Researcher: The target is a DUF167 domain-containing protein from Sphingomonas, possibly just one domain of it. How does the starting binder sit on it?

Target sequence: MNQSNNNGGLPFAADADGVTLAVRVTPRASRTEIVGVRDMTDGRLALAVRVASPPAEGKANAALIDFLADTLGIARSAINLRAGTSARLKLVRVSGDGPALAARLAALVGV

Starting binder: DEEIEIQIEILKEILKELFQKLKEKVEKYLFLIRNHMNTEKIDKEISVVLEKIQTVEDMIEELEAQ

Predicted starting complex, target first:
Amino acid sequence: MNQSNNNGGLPFAADADGVTLAVRVTPRASRTEIVGVRDMTDGRLALAVRVASPPAEGKANAALIDFLADTLGIARSAINLRAGTSARLKLVRVSGDGPALAARLAALVGV
Amino acid sequence: DEEIEIQIEILKEILKELFQKLKEKVEKYLFLIRNHMNTEKIDKEISVVLEKIQTVEDMIEELEAQ
């Protein structure tokens, strides 16, 4: 079923073993927070996250992982940065109960 | 000027192609994950595309600042 919202789609895809999500990271924020969902050029969506960290690659990535773990109520070890270690747009895999994680993520982005 | 605007439009088309490529590679990644297969190669391919997207986005921003 097509579950369109104000932003059209969702920035993540769920399966039985977890969710895969696209995240666009902006470093050097005053606090780490989900800013919303951003439209990528082709109409696909990414989760926009600001991180309170220097732009140093390892610091921003760690801040993102810490933030997602705390926000989703899961262990850091369940979150894996699969691609885009050096890019602002990243592919993140979250292991666990996929449908439950997807529901949590949808609630966080207001869908 | 007109030449800069043309360059921006060309870069925007390249960006659309990169996002289409990203879509295709993420679909392959999702297939591999769902089937518990190794993703090492596709992870690297996706990272390359993500870095190219950033480069093209930076180029567009630089031209638009002129």

Modeller: Every structure and binding effect here is a computed prediction, with no experiment behind it. The binder lays two helices across the target's strands and neighbouring loops. On the first helix, L15 and F19 meet the target's M40–D42 stretch, K23 rests against target R44, and Y29 and L30 cover target T20. On the second, I46 and L50 lie over target A83, while acidic residues form salt bridges: binder D43 with target R82, E57 with target R24 and R88, and D58 with target R88.

Researcher: What happens when the binder takes L30V+Q54E?

Modeller: Predicted affinity decreases sharply. Originally, L30 lies against target A13 and T20, and Q54 hydrogen-bonds to the backbone of target R88. Valine has less reach, and glutamate lacks glutamine's hydrogen-bond donor. Either could matter, but this binder has no reliable placement, so its contacts can't be read.

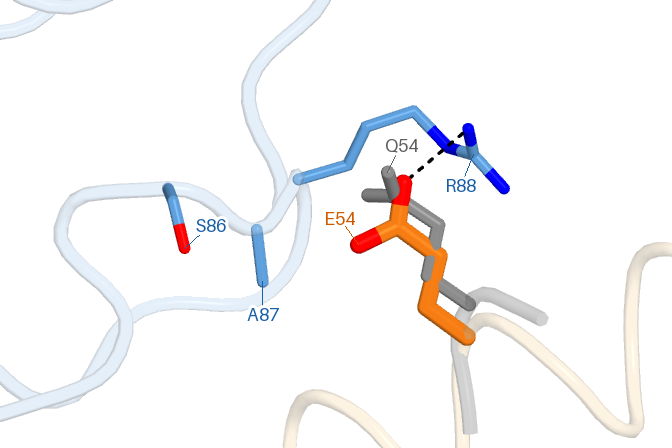
Q54E near target S86, A87 and R88, with the old side chain gray, the new one orange and target residues blue. In every panel, a dashed line is a polar contact in that particular model; the discussion ignores those that don't recur across predictions.

Researcher: What about I6R+F19H?

Modeller: Predicted affinity is essentially unchanged. Binder position 6 makes no lasting contact with either side chain. The smaller, more polar H19 keeps phenylalanine's contacts with target M40, T41 and D42 but loses target L89, while binder K16 settles against target T41. The starting design remains the best design so far.

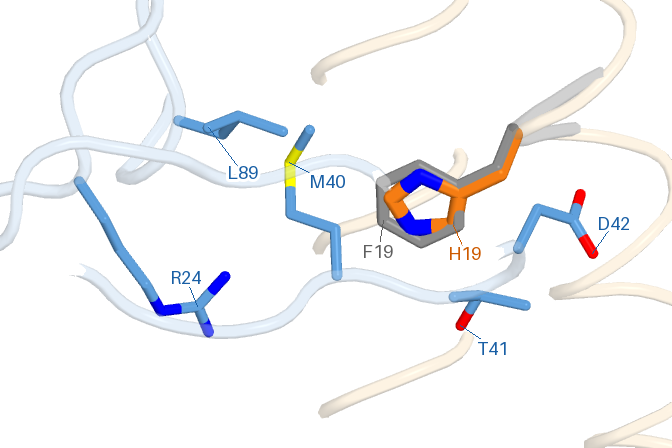
F19H beside target M40, T41, D42 and L89.

Researcher: And F19H+D43E?

Modeller: This pair is predicted to stabilize the complex. H19 touches target M40 and T41, giving up D42 and L89. On the second helix, E43 keeps aspartate's packing and salt bridge with target R82. Its extra methylene may let the charges meet more comfortably, though neither change is seen alone. Both carry forward into the best design so far.

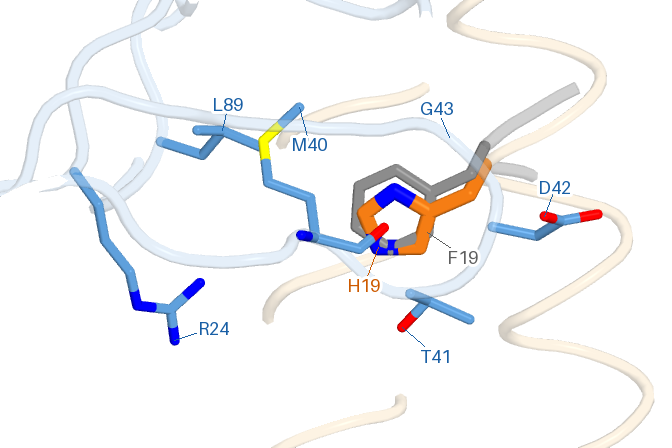
F19H with target M40, T41, D42 and L89 nearby.

Researcher: How does Q54L+D58N fare?

Modeller: It is predicted to destabilize the complex severely. Both binder positions previously engage target R88. Leucine cannot make glutamine's side-chain hydrogen bond, and asparagine lacks the charge for aspartate's salt bridge. Those losses are plausible causes, but the binder's position is too uncertain to show what replaces them.

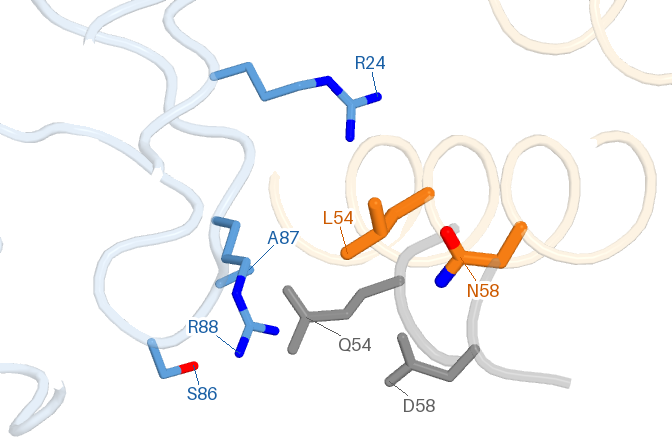
Q54L+D58N near target R24, A87 and R88.

Researcher: What does L50F+Q54M do?

Modeller: Predicted affinity decreases by a wide margin. L50 sits on target A83 and L89, and the bulkier phenylalanine also reaches target G84, K90 and L91. M54 lies against target A87 and R88 and hydrogen-bonds through its own backbone, but glutamine's bond to the R88 backbone is gone. The wider contact may not make up for a lost polar anchor, or the ring may fit poorly.

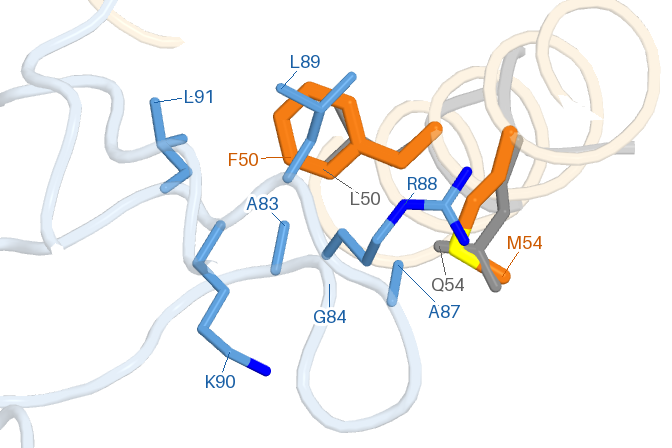
L50F+Q54M against target A83, G84 and A87–L91.

Researcher: What comes of K23G+R34K?

Modeller: Predicted affinity increases. Both changes lie at the interface's edge on the first helix. K23 at this stage only grazes target N7, and G23 only grazes target R44. Binder position 34 brushes target D15 before and after. Removing a positive charge near an arginine might help, but the contacts don't explain the gain. Both changes join F19H+D43E in the best design so far.

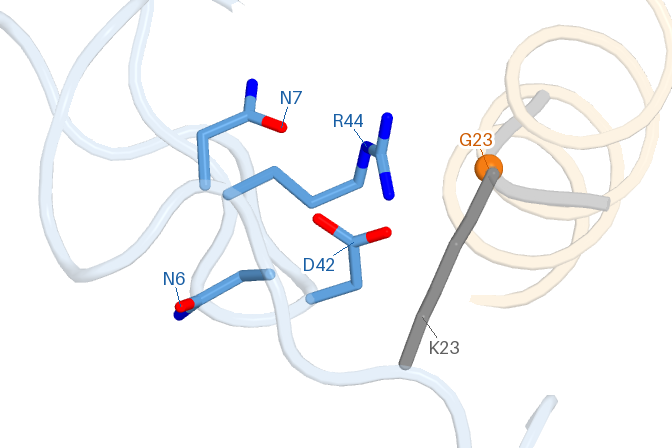
K23G near target N7, D42 and R44.

Researcher: How about K16R+M37R?

Modeller: There is no appreciable shift in predicted affinity. Arginine at binder position 16 rests on target T41 as lysine does, offering a similarly long, positive side chain. Position 37, in the binder's loop, has no persistent contact either way. Neither change is kept.

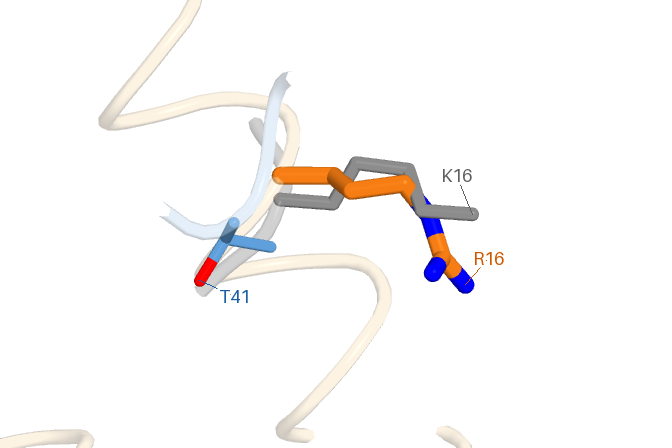
K16R beside target T41.

Researcher: And K16R+S47D?

Modeller: The complex is predicted to be about as stable as before. R16 again lies on target T41. D47 preserves serine's hydrogen bond to the backbone of target G84, suggesting that another small polar side chain can do this job. Binder Q54 adds contacts with target S86 and A87 to no evident benefit, and the best design so far stands.

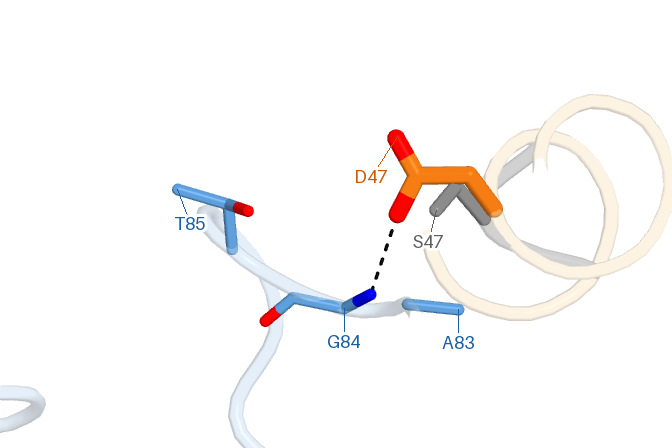
S47D next to target A83, G84 and T85.

Researcher: What follows from Y29L+L30R?

Modeller: A large decrease in predicted affinity. The Y29 ring spans target T20, R82 and L91, whereas leucine leaves T20 and only skims the other two. R30 still meets target A13 and T20, but puts a charge where a hydrophobic side chain sat. Binder H36 also loses its hydrogen bond to target D17. New packing by binder V26 and I46 on target L91 apparently doesn't compensate.

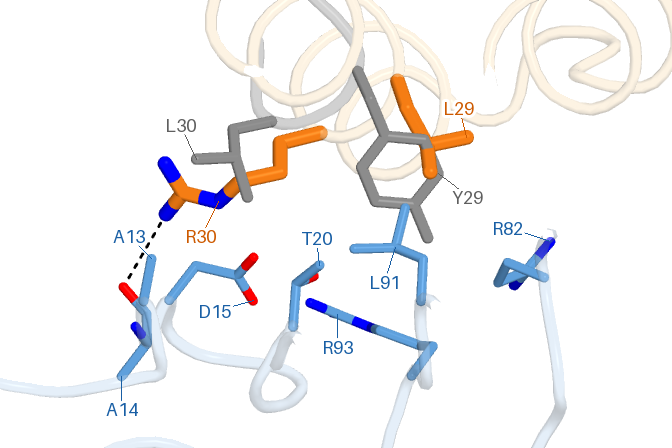
Y29L+L30R among target A13, T20, R82 and L91.

Researcher: What is the result of L30F+E57D?

Modeller: The pair is predicted to destabilize the complex greatly. F30 covers target A13 and T20 as leucine does, though with more bulk. E57 bridges target R24 and R88, while the shorter aspartate holds only R24. Reach probably matters here, although the phenylalanine may share the blame.

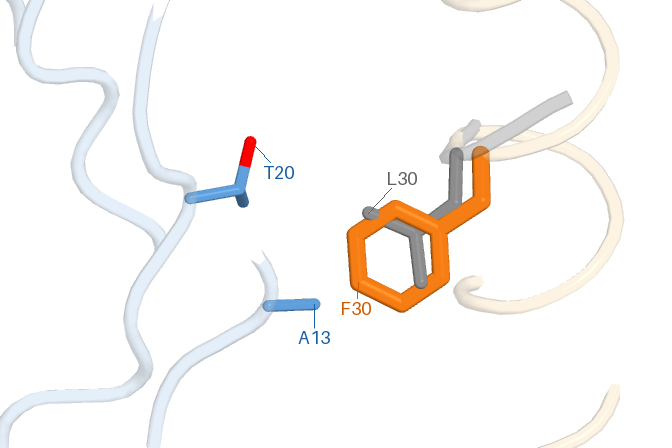
L30F against target A13 and T20.

Researcher: What about H19M+Y29L?

Modeller: Predicted affinity decreases steeply. M19 retains histidine's contacts with target M40, T41 and D42. L29, however, loses target T20 and R82 and hardly reaches L91, which binder I46 now touches. Y29L has appeared in another poor design, so the missing ring is the likelier cause.

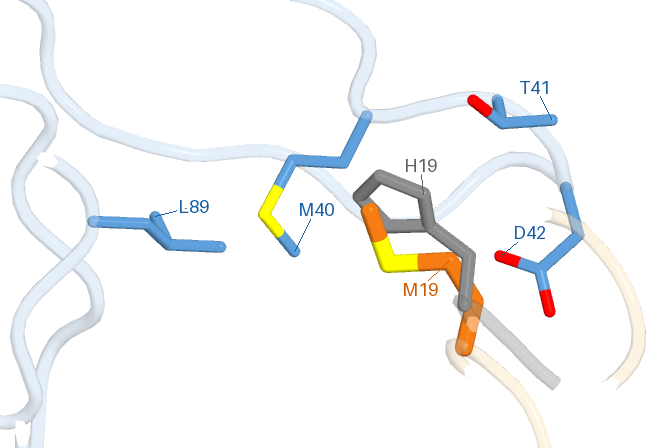
H19M beside target M40, T41 and D42.

Researcher: How does G23A+I46F turn out?

Modeller: Predicted affinity decreases substantially. A23 just brushes target R44, like glycine. F46 keeps isoleucine's contact with target A83 and extends to L91, but binder T39 loses its hydrogen bond to target R82. The larger side chain may disturb the fit near the binder's loop, though its effect isn't isolated.

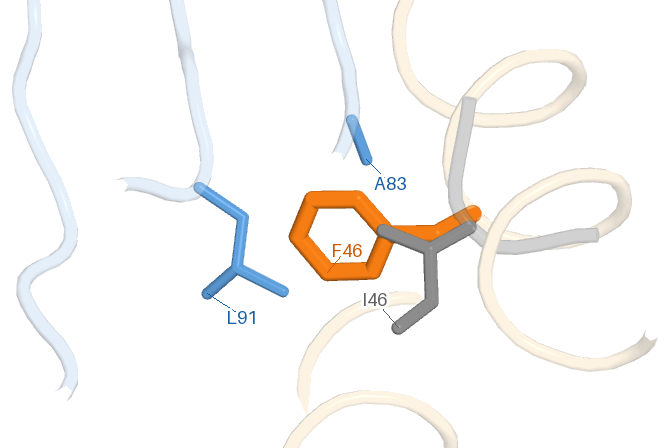
I46F over target A83 and L91.

Researcher: And G23S+Y29F?

Modeller: Predicted affinity holds roughly level. S23 makes fuller contact with target R44 than glycine does. F29 keeps tyrosine's packing on target T20, R82 and L91, which suggests that the flat ring matters more than the hydroxyl. The best design so far keeps G23 and Y29.

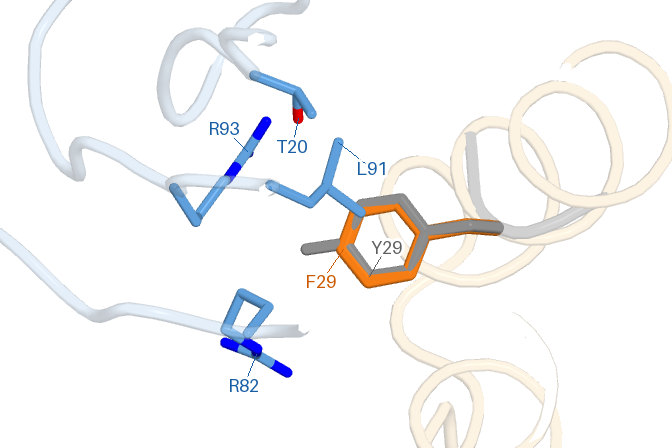
Y29F against target T20, R82 and L91.

Researcher: What does V26I+S47N bring?

Modeller: Little difference in predicted affinity. V26 has no regular target contact, and the larger isoleucine only grazes target R44 and L91. N47 maintains serine's hydrogen bond to the target's G84 backbone. Binder Q54 gains target A87, while binder Y29 slips off target R82. These changes aren't carried forward.

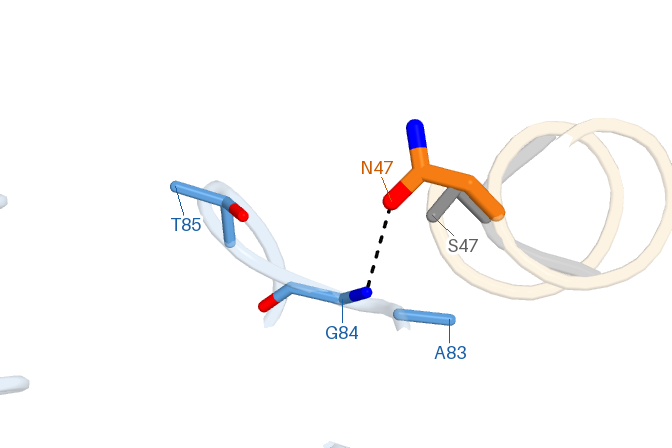
S47N near target A83, G84 and T85.

Researcher: What happens with Y29I+E43L?

Modeller: Together they are predicted to destabilize the complex strongly. Of tyrosine's partners, I29 keeps only target L91. L43 still lies against target R82 but cannot form glutamate's salt bridge, and binder S47 loses its bond to target G84. The backbone of binder G23 gains a bond to target R44, probably too little to offset losing both a ring and a charge around R82.

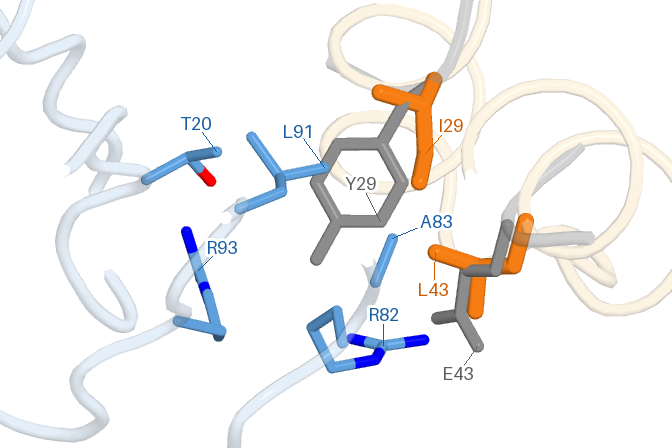
Y29I+E43L around target T20, R82 and L91.

Researcher: How about H19L+I33W?

Modeller: Predicted affinity decreases heavily. L19 holds target T41 but loses histidine's contacts with M40 and D42. W33 rests on target R93, as isoleucine does, yet the neighbouring binder loop loses its hydrogen bonds from H36 to target D17 and from T39 to target R82. Tryptophan's bulk may displace that loop, and the reduced packing at 19 may contribute.

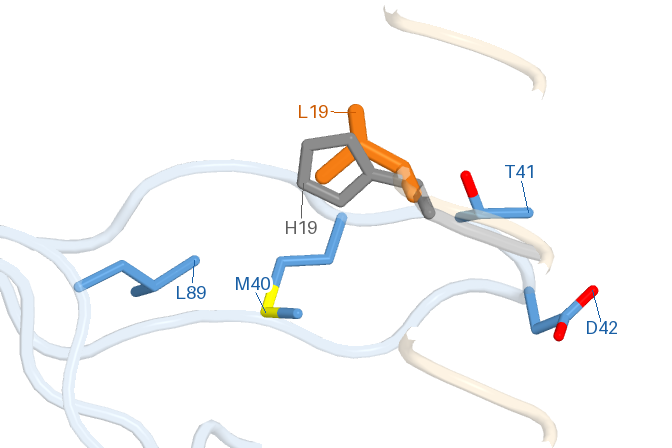
H19L near target M40, T41 and D42.

Researcher: And Q54D+E57I?

Modeller: Predicted affinity decreases, though less drastically. D54 keeps a hydrogen bond to the backbone of target R88, adds a salt bridge to that arginine and touches target A87. I57 loses glutamate's salt bridges to target R24 and R88 and finds no stable partner. That loss seems to outweigh whatever aspartate offers.

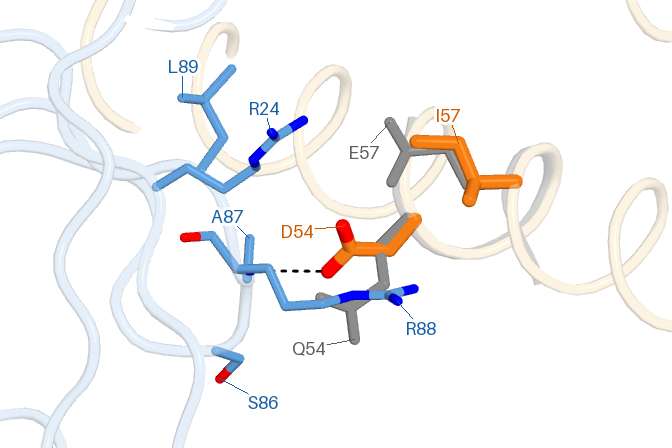
Q54D+E57I near target R24, A87 and R88.

Researcher: Which design comes out best overall?

Modeller: The one carrying F19H+K23G+R34K+D43E. Its predicted affinity is far above that of the start, and its interface is modelled with confidence.

Final binder: DEEIEIQIEILKEILKELHQKLGEKVEKYLFLIKNHMNTEKIEKEISVVLEKIQTVEDMIEELEAQ

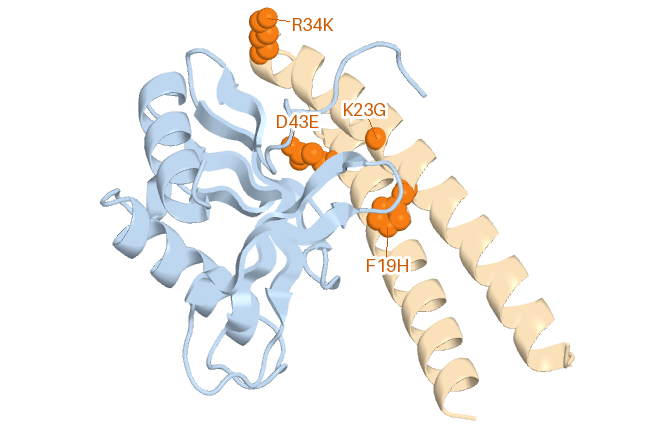
The whole final complex, with the target pale blue, the binder pale orange and side chains that differ from the start as orange spheres.

Researcher: So what does this target want from a binder?

Modeller: The predictions favor a hydrophobic centre flanked by acids that reach the target's arginines, though the paired changes make each position's role an inference. On the binder, they favor an aromatic ring at 29 over target T20 and L91, with medium-sized aliphatic side chains at 30, 33, 46 and 50. Glutamate suits 43, facing target R82, and 57, spanning target R24 and R88. Q54 and D58 complete the hold on R88.

Binder position 47 accepts serine, aspartate or asparagine for bonding to the target's G84 backbone. Histidine suits 19, and glycine or serine suits 23. The predictions argue against replacing the ring at 29 with an aliphatic side chain, putting bulky aromatics at 30, 33, 46 or 50, removing the acids or shortening E57, and disturbing the loop bonds from binder H36 and T39.